# Designing a minibinder against bleomycin resistance protein

The binder covers a stretch of β-sheet on bleomycin resistance protein from Alphaproteobacteria, along with neighboring loops and the edge of a helix. This surface mixes aromatic and aliphatic side chains with polar and positively charged ones.

Target sequence: MMGREMAKPVIEDAVAIVPVRHITRTMDFYADVLGFERRSVSEDNSFAIAVHGPAAIHFVSCDDDEALGATANNISIYLWVREVDELFGSLKPKLDMLPEGRVRPPFDQPYGMWEFHVKDPDGCLLFFGENCTED

The starting design is a helical minibinder of 92 residues: SFRDQSPFVQALIRVYQILDWLAAIGDFSLRDGARYFLAGLRRLARTDDERRVVALAEFLVSDEAEGLSPAEYKQRLKDGLDEIKALLRAAR

The predicted pose of the binder on its target:
């Protein structure tokens, strides 16, 4: 007789799969500038995974200009961060080396988040945010 | 909290985020992204203030706005963002 408790079903995570022009360029950016870890890169450079703590982003190689244009115009990733100011401070030496227009330092948003922003090499907008302490 | 906000406000936040980036860096290709998220925002608007900010956002991504000088567009974008920010702050 089973008296064994069955695990309750749960969705444990969600992961973006983002088309990019150049897998190596993307992984170098996420690892060397944003402090992600290179979790995997496929042998043919068609697929890669970058992780930061529990967070993961998957990348797929793409040479379709229309699909890549959609990334630059439509895809944003919101990254929930604990201690936004500390994270930004740790990344700042590398972020300061990026071309003008790629980084917005932490600021207060009208919707109650404290955020900094980074634009990746394919134009994907990354939002690094946490709730403001003022509630 | 975020989860308590109306469907209109949630959708407006996405449009705001794109327009705010456009204002910061001047990359006009970002208007295409804002256009996609504006679809349906009009249907969600209930108040005169909501309809007004929808109209402001629609203008900012319109063909008519593409004809403005860079300086005039920048000023219209700033003014429109101020109105959208005021609505978002009031909804908190």

All structures and binding effects here come from computation rather than measurement, so they may be mistaken. Each candidate is made from and compared with the template, the best design so far, which is initially the starting design.

## K85N

Q: Binder Lys85, in helix 5, rests against target Pro110. What does a shorter, neutral asparagine do?

A: Predicted binding is about the same, so the template stays. Asn85 still meets Pro110. Binder Arg89 gains a salt bridge to target Asp108, while binder Tyr16 loses its hydrogen bond to target Gln109.

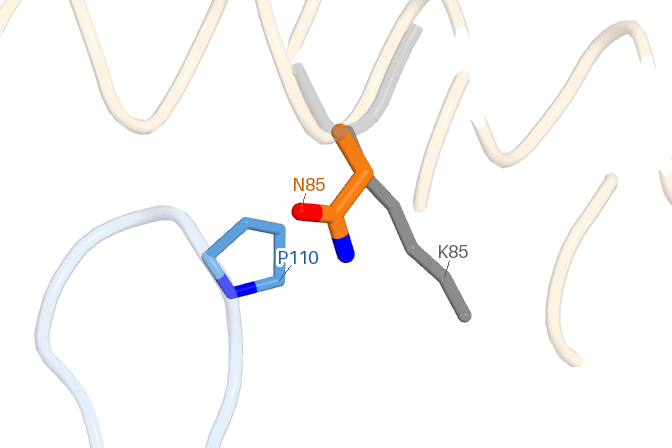
K85N beside target Pro110, with the old side chain gray, the new one orange and the target blue. In every panel, a dashed line is a polar contact in that particular model; only those that persist from model to model count as bonds in the text.

## S29E

Q: Binder Ser29, in helix 2, grazes target Asn73. Does a negative charge here matter?

A: The predicted effect is neutral, and the mutation is set aside. Glutamate also only brushes Asn73, probably too lightly to count.

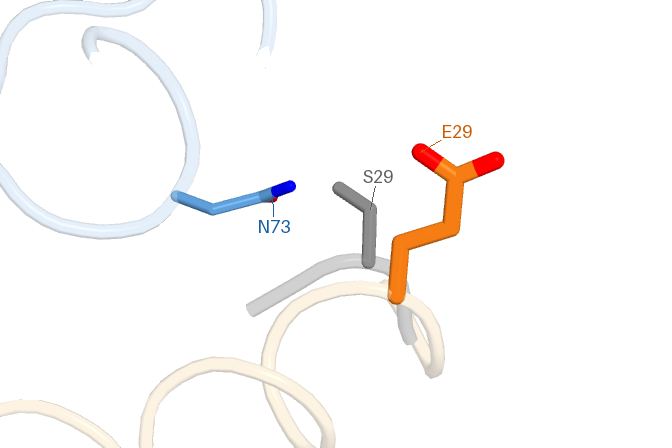
S29E with target Asn73.

## Q17I/W21F

Q: In binder helix 1, Gln17 hydrogen-bonds to target Tyr111 and touches Phe127. Binder Trp21 lies against target Arg104, His117 and Leu125, hydrogen-bonding to the histidine. What if both become purely nonpolar?

A: The candidate is predicted to bind far more weakly. It cannot be placed reliably on the target. Lost hydrogen bonds or altered shape may contribute, but the two mutations cannot be separated.

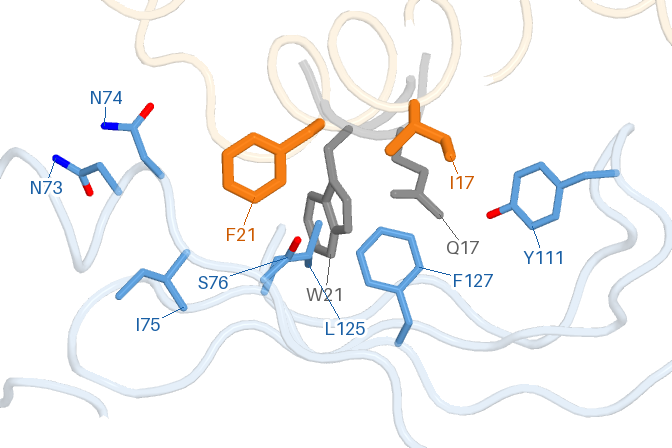
Q17I/W21F amid target residues including Tyr111, Leu125 and Phe127.

## W21R

Q: Can arginine take over from binder Trp21 against target Arg104, His117 and Leu125?

A: The mutation is predicted to weaken binding. No dependable bound structure emerges. Plausibly the broad indole ring is missed, and a positive charge sits poorly near target Arg104 and Lys119.

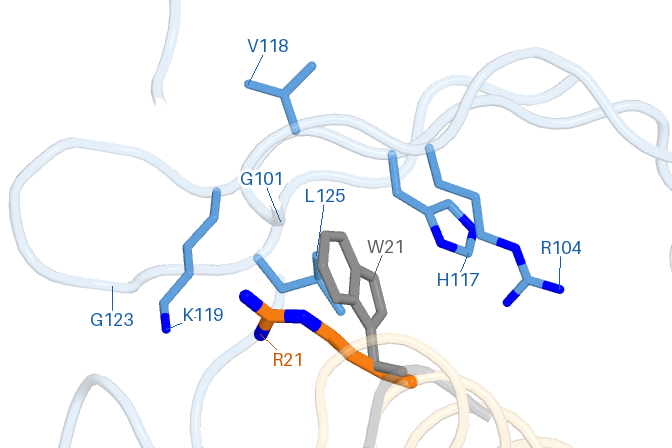
W21R with target residues including Arg104, His117, Lys119 and Leu125.

## F2I/W21I

Q: Binder Phe2, in the opening loop, touches target Trp80, Tyr111 and Met113. What happens when it and binder Trp21, over target His117, both become isoleucine?

A: The predicted effect is negative. The binder's placement is uncertain. Isoleucine is hydrophobic but may not cover what the flat rings cover, though each mutation's share is unknown.

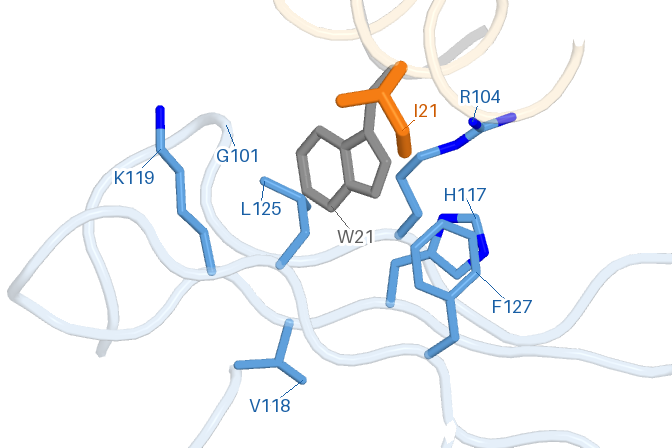
W21I with target residues including Arg104, His117 and Leu125.

## A86E

Q: Binder Ala86, in helix 5, has no lasting contact with the target. What does glutamate bring?

A: Predicted binding is essentially unchanged, and alanine stays. Glu86 finds no steady partner either, which likely explains the result. Binder Tyr16 slips away from target Gln109.

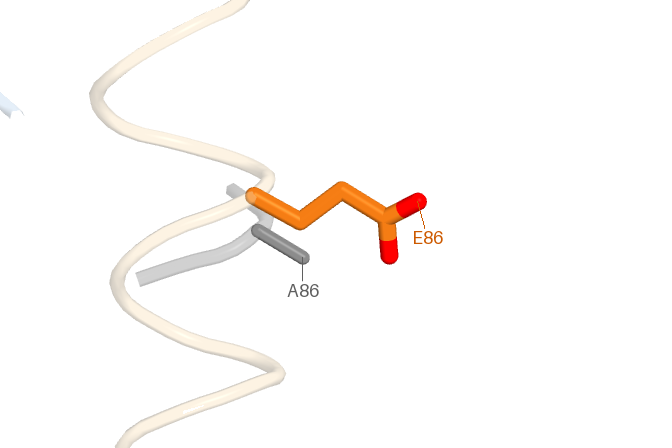
A86E, with no target residue near enough to draw.

## D32L

Q: Binder Asp32, in helix 2, only skims target Asn73. How does nonpolar leucine fare?

A: It is predicted to weaken binding greatly. The complex cannot be modelled with confidence, and the aspartate's faint contact does not explain so large a loss.

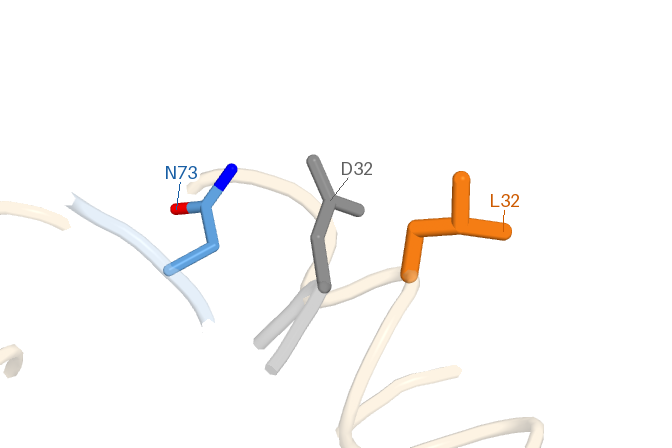
D32L laid onto the template's pose, near target Asn73.

## Y16F

Q: Binder Tyr16, in helix 1, lies along target Gln109, Pro110 and Tyr111 and hydrogen-bonds to Gln109. What follows from removing its hydroxyl?

A: The predicted effect is strongly negative. No clear binding arrangement remains. The missing hydrogen bond is a tempting explanation, but K85N loses it at no evident cost, so the cause stays open.

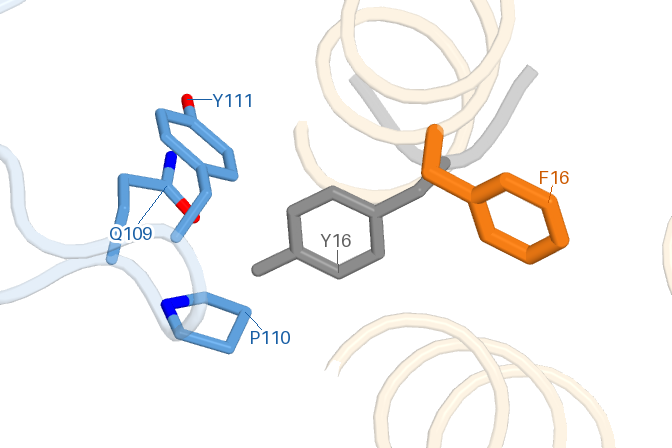
Y16F with target Gln109, Pro110 and Tyr111.

## Q17F/W21Q

Q: Binder Gln17 meets target Tyr111 and Phe127, while binder Trp21 covers target Arg104, His117 and Leu125. Can the amide and aromatic roles trade places?

A: This candidate is predicted to bind much more weakly. Its position on the target is unresolved. The swap keeps a similar composition, suggesting that where each group sits matters.

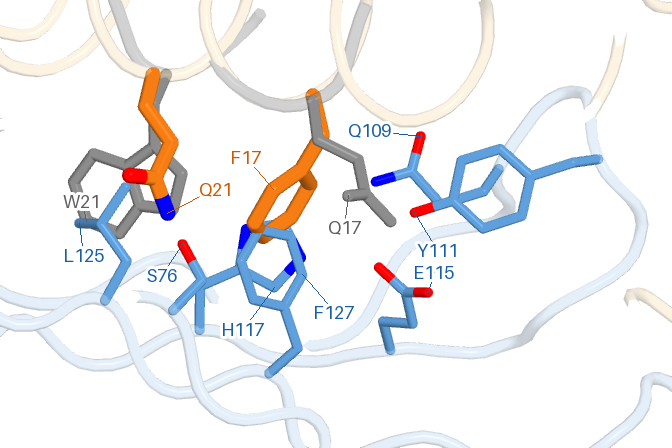
Q17F/W21Q laid onto the template's pose, with target residues including Tyr111, His117 and Phe127.

## Y36Q

Q: Binder Tyr36, in helix 2, makes glancing contact with target Asn74. What does glutamine change?

A: Predicted binding holds level, so the template stands. Gln36 hydrogen-bonds to Asn74, and binder Arg92 gains a salt bridge to target Asp135. Such polar pairs may merely replace interactions with water.

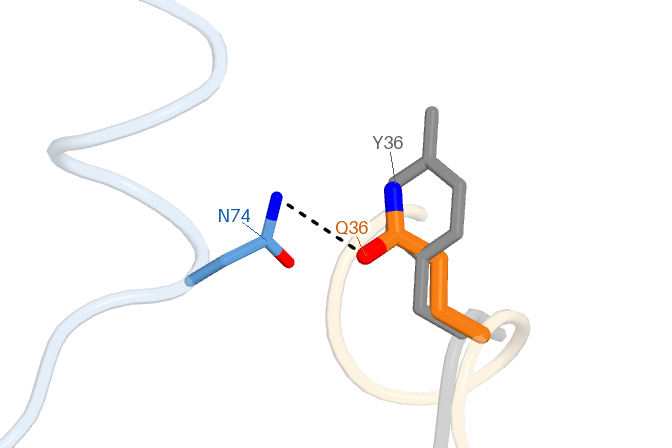
Y36Q beside target Asn74.

## F2K/L30M

Q: Binder Phe2 nestles against target Trp80, Tyr111 and Met113, and binder Leu30, in helix 2, brushes target Ala72 and Leu125. What do lysine and methionine do in their places?

A: The predicted effect is neutral, and neither is kept. Lys2 makes no stable contact, while Met30 grazes target Asn73, Lys119 and Leu125. The binder's Phe2 seems dispensable, unless methionine compensates.

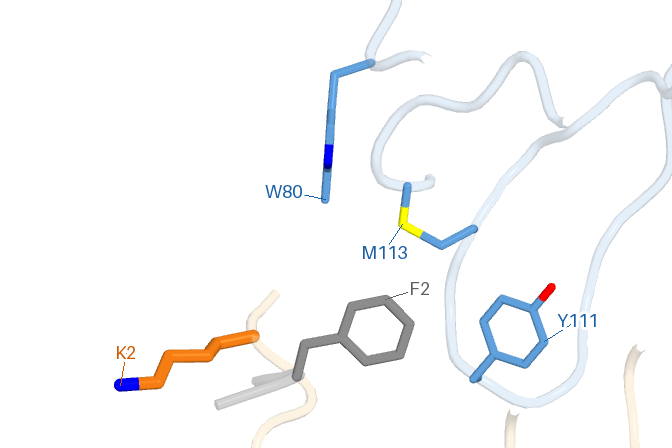
F2K with target Trp80, Tyr111 and Met113.

## Y16W/S29Q

Q: Binder Tyr16 lines target Gln109, Pro110 and Tyr111, and binder Ser29 just reaches target Asn73. What if both grow?

A: The candidate is predicted to bind about as tightly and is not adopted. Trp16 keeps Pro110 and Tyr111 but loses Gln109, while Gln29 settles against Asn73. Again, the hydrogen bond to target Gln109 looks optional.

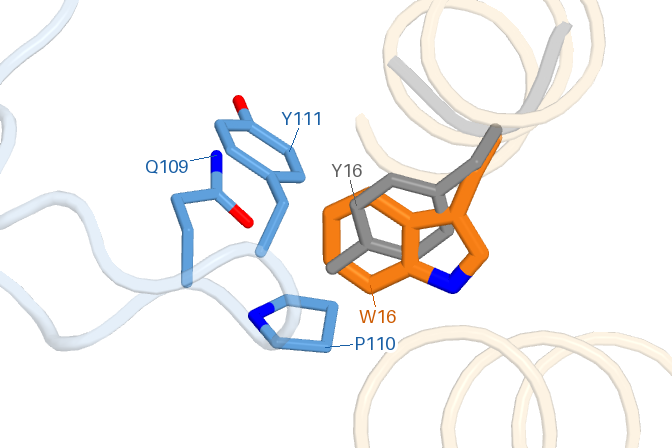
Y16W with target Gln109, Pro110 and Tyr111.

## D20N

Q: Binder Asp20, in helix 1, forms a salt bridge with target Arg104. Does asparagine serve equally?

A: The mutation is predicted to weaken binding. The bound geometry becomes uncertain. Asparagine has nearly the same shape without the charge, which points to the salt bridge as the cause.

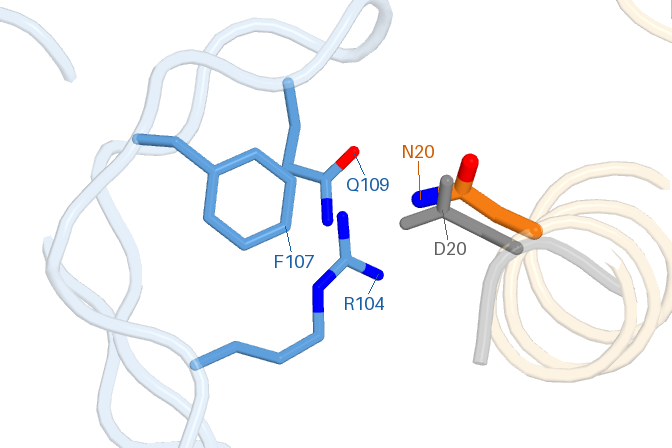
D20N with target Arg104, Phe107 and Gln109.

## D20S/W21V

Q: Binder Asp20 and Trp21 both engage target Arg104, by charge and by packing. How do smaller side chains compare?

A: The predicted effect is severely negative. There is no trustworthy model of the complex. Losing charge and ring together probably undermines the hold on Arg104, in line with the single mutations at these positions.

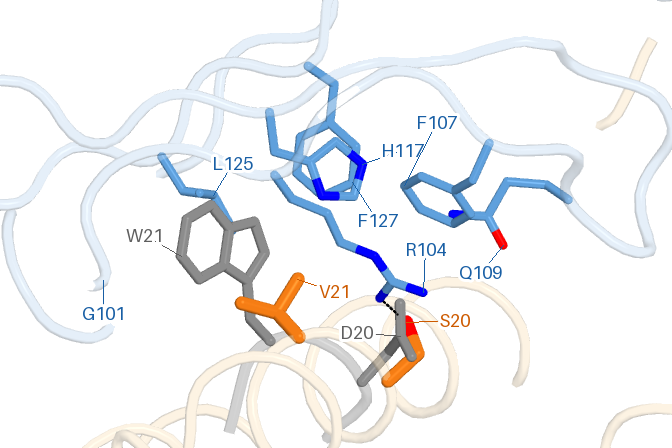
D20S/W21V with target residues including Arg104, His117 and Leu125.

## I25Q/K85A

Q: Binder Ile25, in helix 1, touches target Gly101, and binder Lys85 leans on target Pro110. What comes of glutamine and alanine?

A: The pair is predicted to strengthen binding, and this candidate becomes the template. Gln25 keeps the Gly101 contact and hydrogen-bonds to its backbone, which isoleucine's side chain cannot do. Ala85 still touches Pro110, while binder Tyr16 releases target Gln109. The new bond is a plausible contributor, but neither mutation is tested alone.

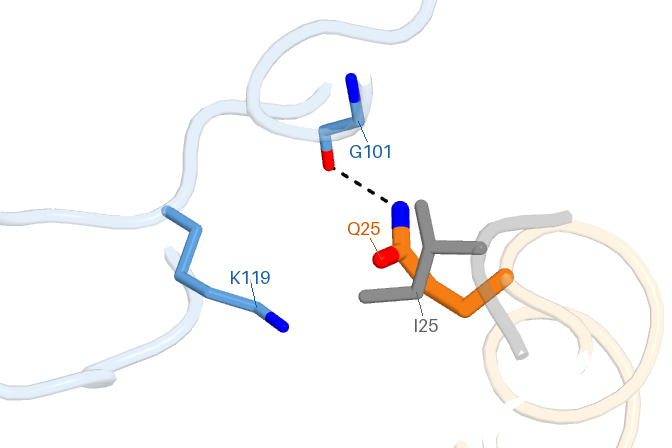
I25Q with target Gly101 and Lys119.

## Y36K

Q: Binder Tyr36 still only skims target Asn74. What does lysine do here?

A: The candidate is predicted to bind far more tightly, so Y36K joins I25Q/K85A in the template. Lys36 itself has no persistent target contact. Instead, binder Ser29 gains a hydrogen bond to target Lys119, and binder Leu30 settles against target Asn73. Helix 2 may seat better, but removing the ring is unlikely to be the whole reason, since Y36Q is neutral on the earlier template.

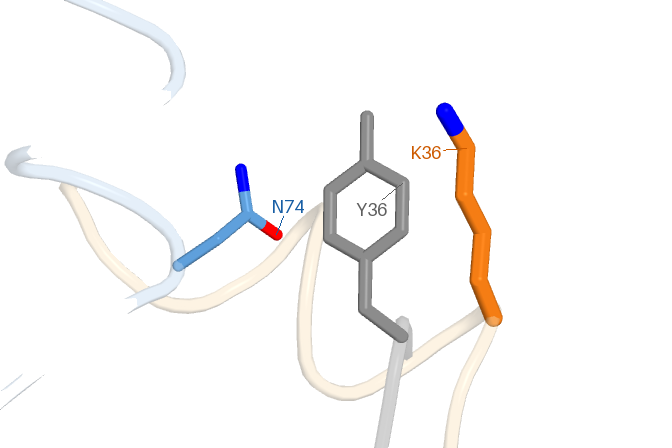
Y36K with target Asn74.

## D27Q

Q: Binder Asp27, in the loop between helices 1 and 2, forms a salt bridge with target Lys119. What happens with glutamine?

A: It is predicted to weaken binding sharply and is dropped. Gln27 merely brushes target Asn73, and Lys119 loses both the salt bridge and its bond to binder Ser29, the likely source of the damage. Binder Gln25 shifts its hydrogen bond from the backbone of target Val103, its partner in this template, to that of Gly101, and binder Leu30 gains contact with target Asn74.

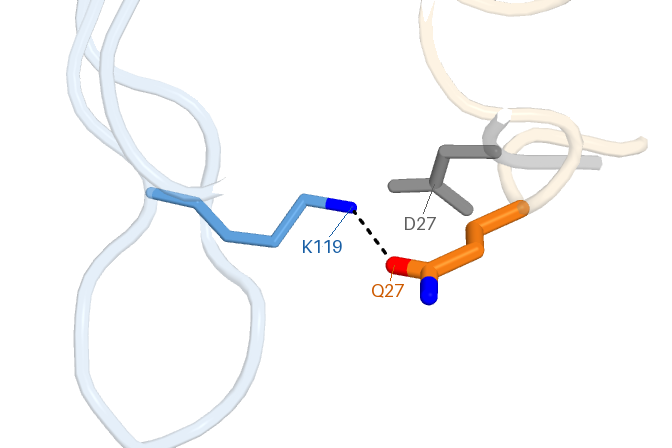
D27Q with target Lys119.

## What this target wants from a binder

The best design overall carries I25Q/Y36K/K85A and is predicted to bind far more tightly than the start, with a confidently modelled interface.

Final sequence: SFRDQSPFVQALIRVYQILDWLAAQGDFSLRDGARKFLAGLRRLARTDDERRVVALAEFLVSDEAEGLSPAEYKQRLKDGLDEIAALLRAAR

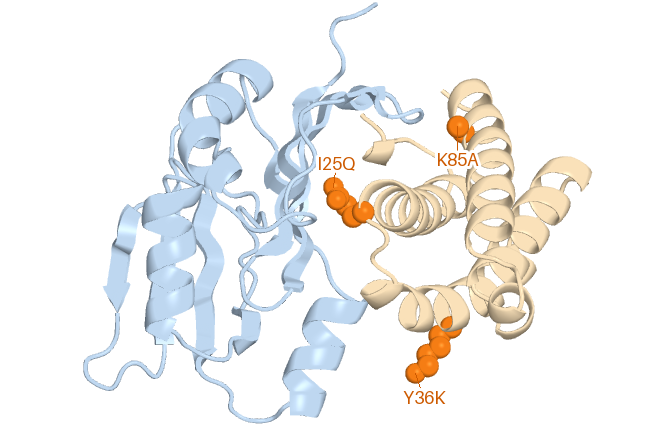
The final complex, with the target pale blue, the binder pale orange and the side chains of I25Q/Y36K/K85A as orange spheres.

The predictions favor an interface built around binder helix 1. Binder Trp21 supplies a broad ring over target Arg104, His117 and Leu125, and every candidate replacing it is predicted to bind more weakly. Binder Gln17 hydrogen-bonds to target Tyr111, though its contribution is never isolated. Against target Pro110 and Tyr111, binder position 16 suits tyrosine, or tryptophan when accompanied by S29Q.

They also favor acids facing the target's positive charges: binder Asp20 at target Arg104, and binder Asp27 at target Lys119. At the edges, they prefer a glutamine at binder position 25 that reaches the target backbone, together with alanine at 85, and lysine at 36, which seems to act indirectly.

The binder changes they disfavor are neutralizing those acids, replacing Trp21, and introducing Y16F or D32L. Both D32L and Y36K show that a position with little target contact can still matter greatly to predicted binding.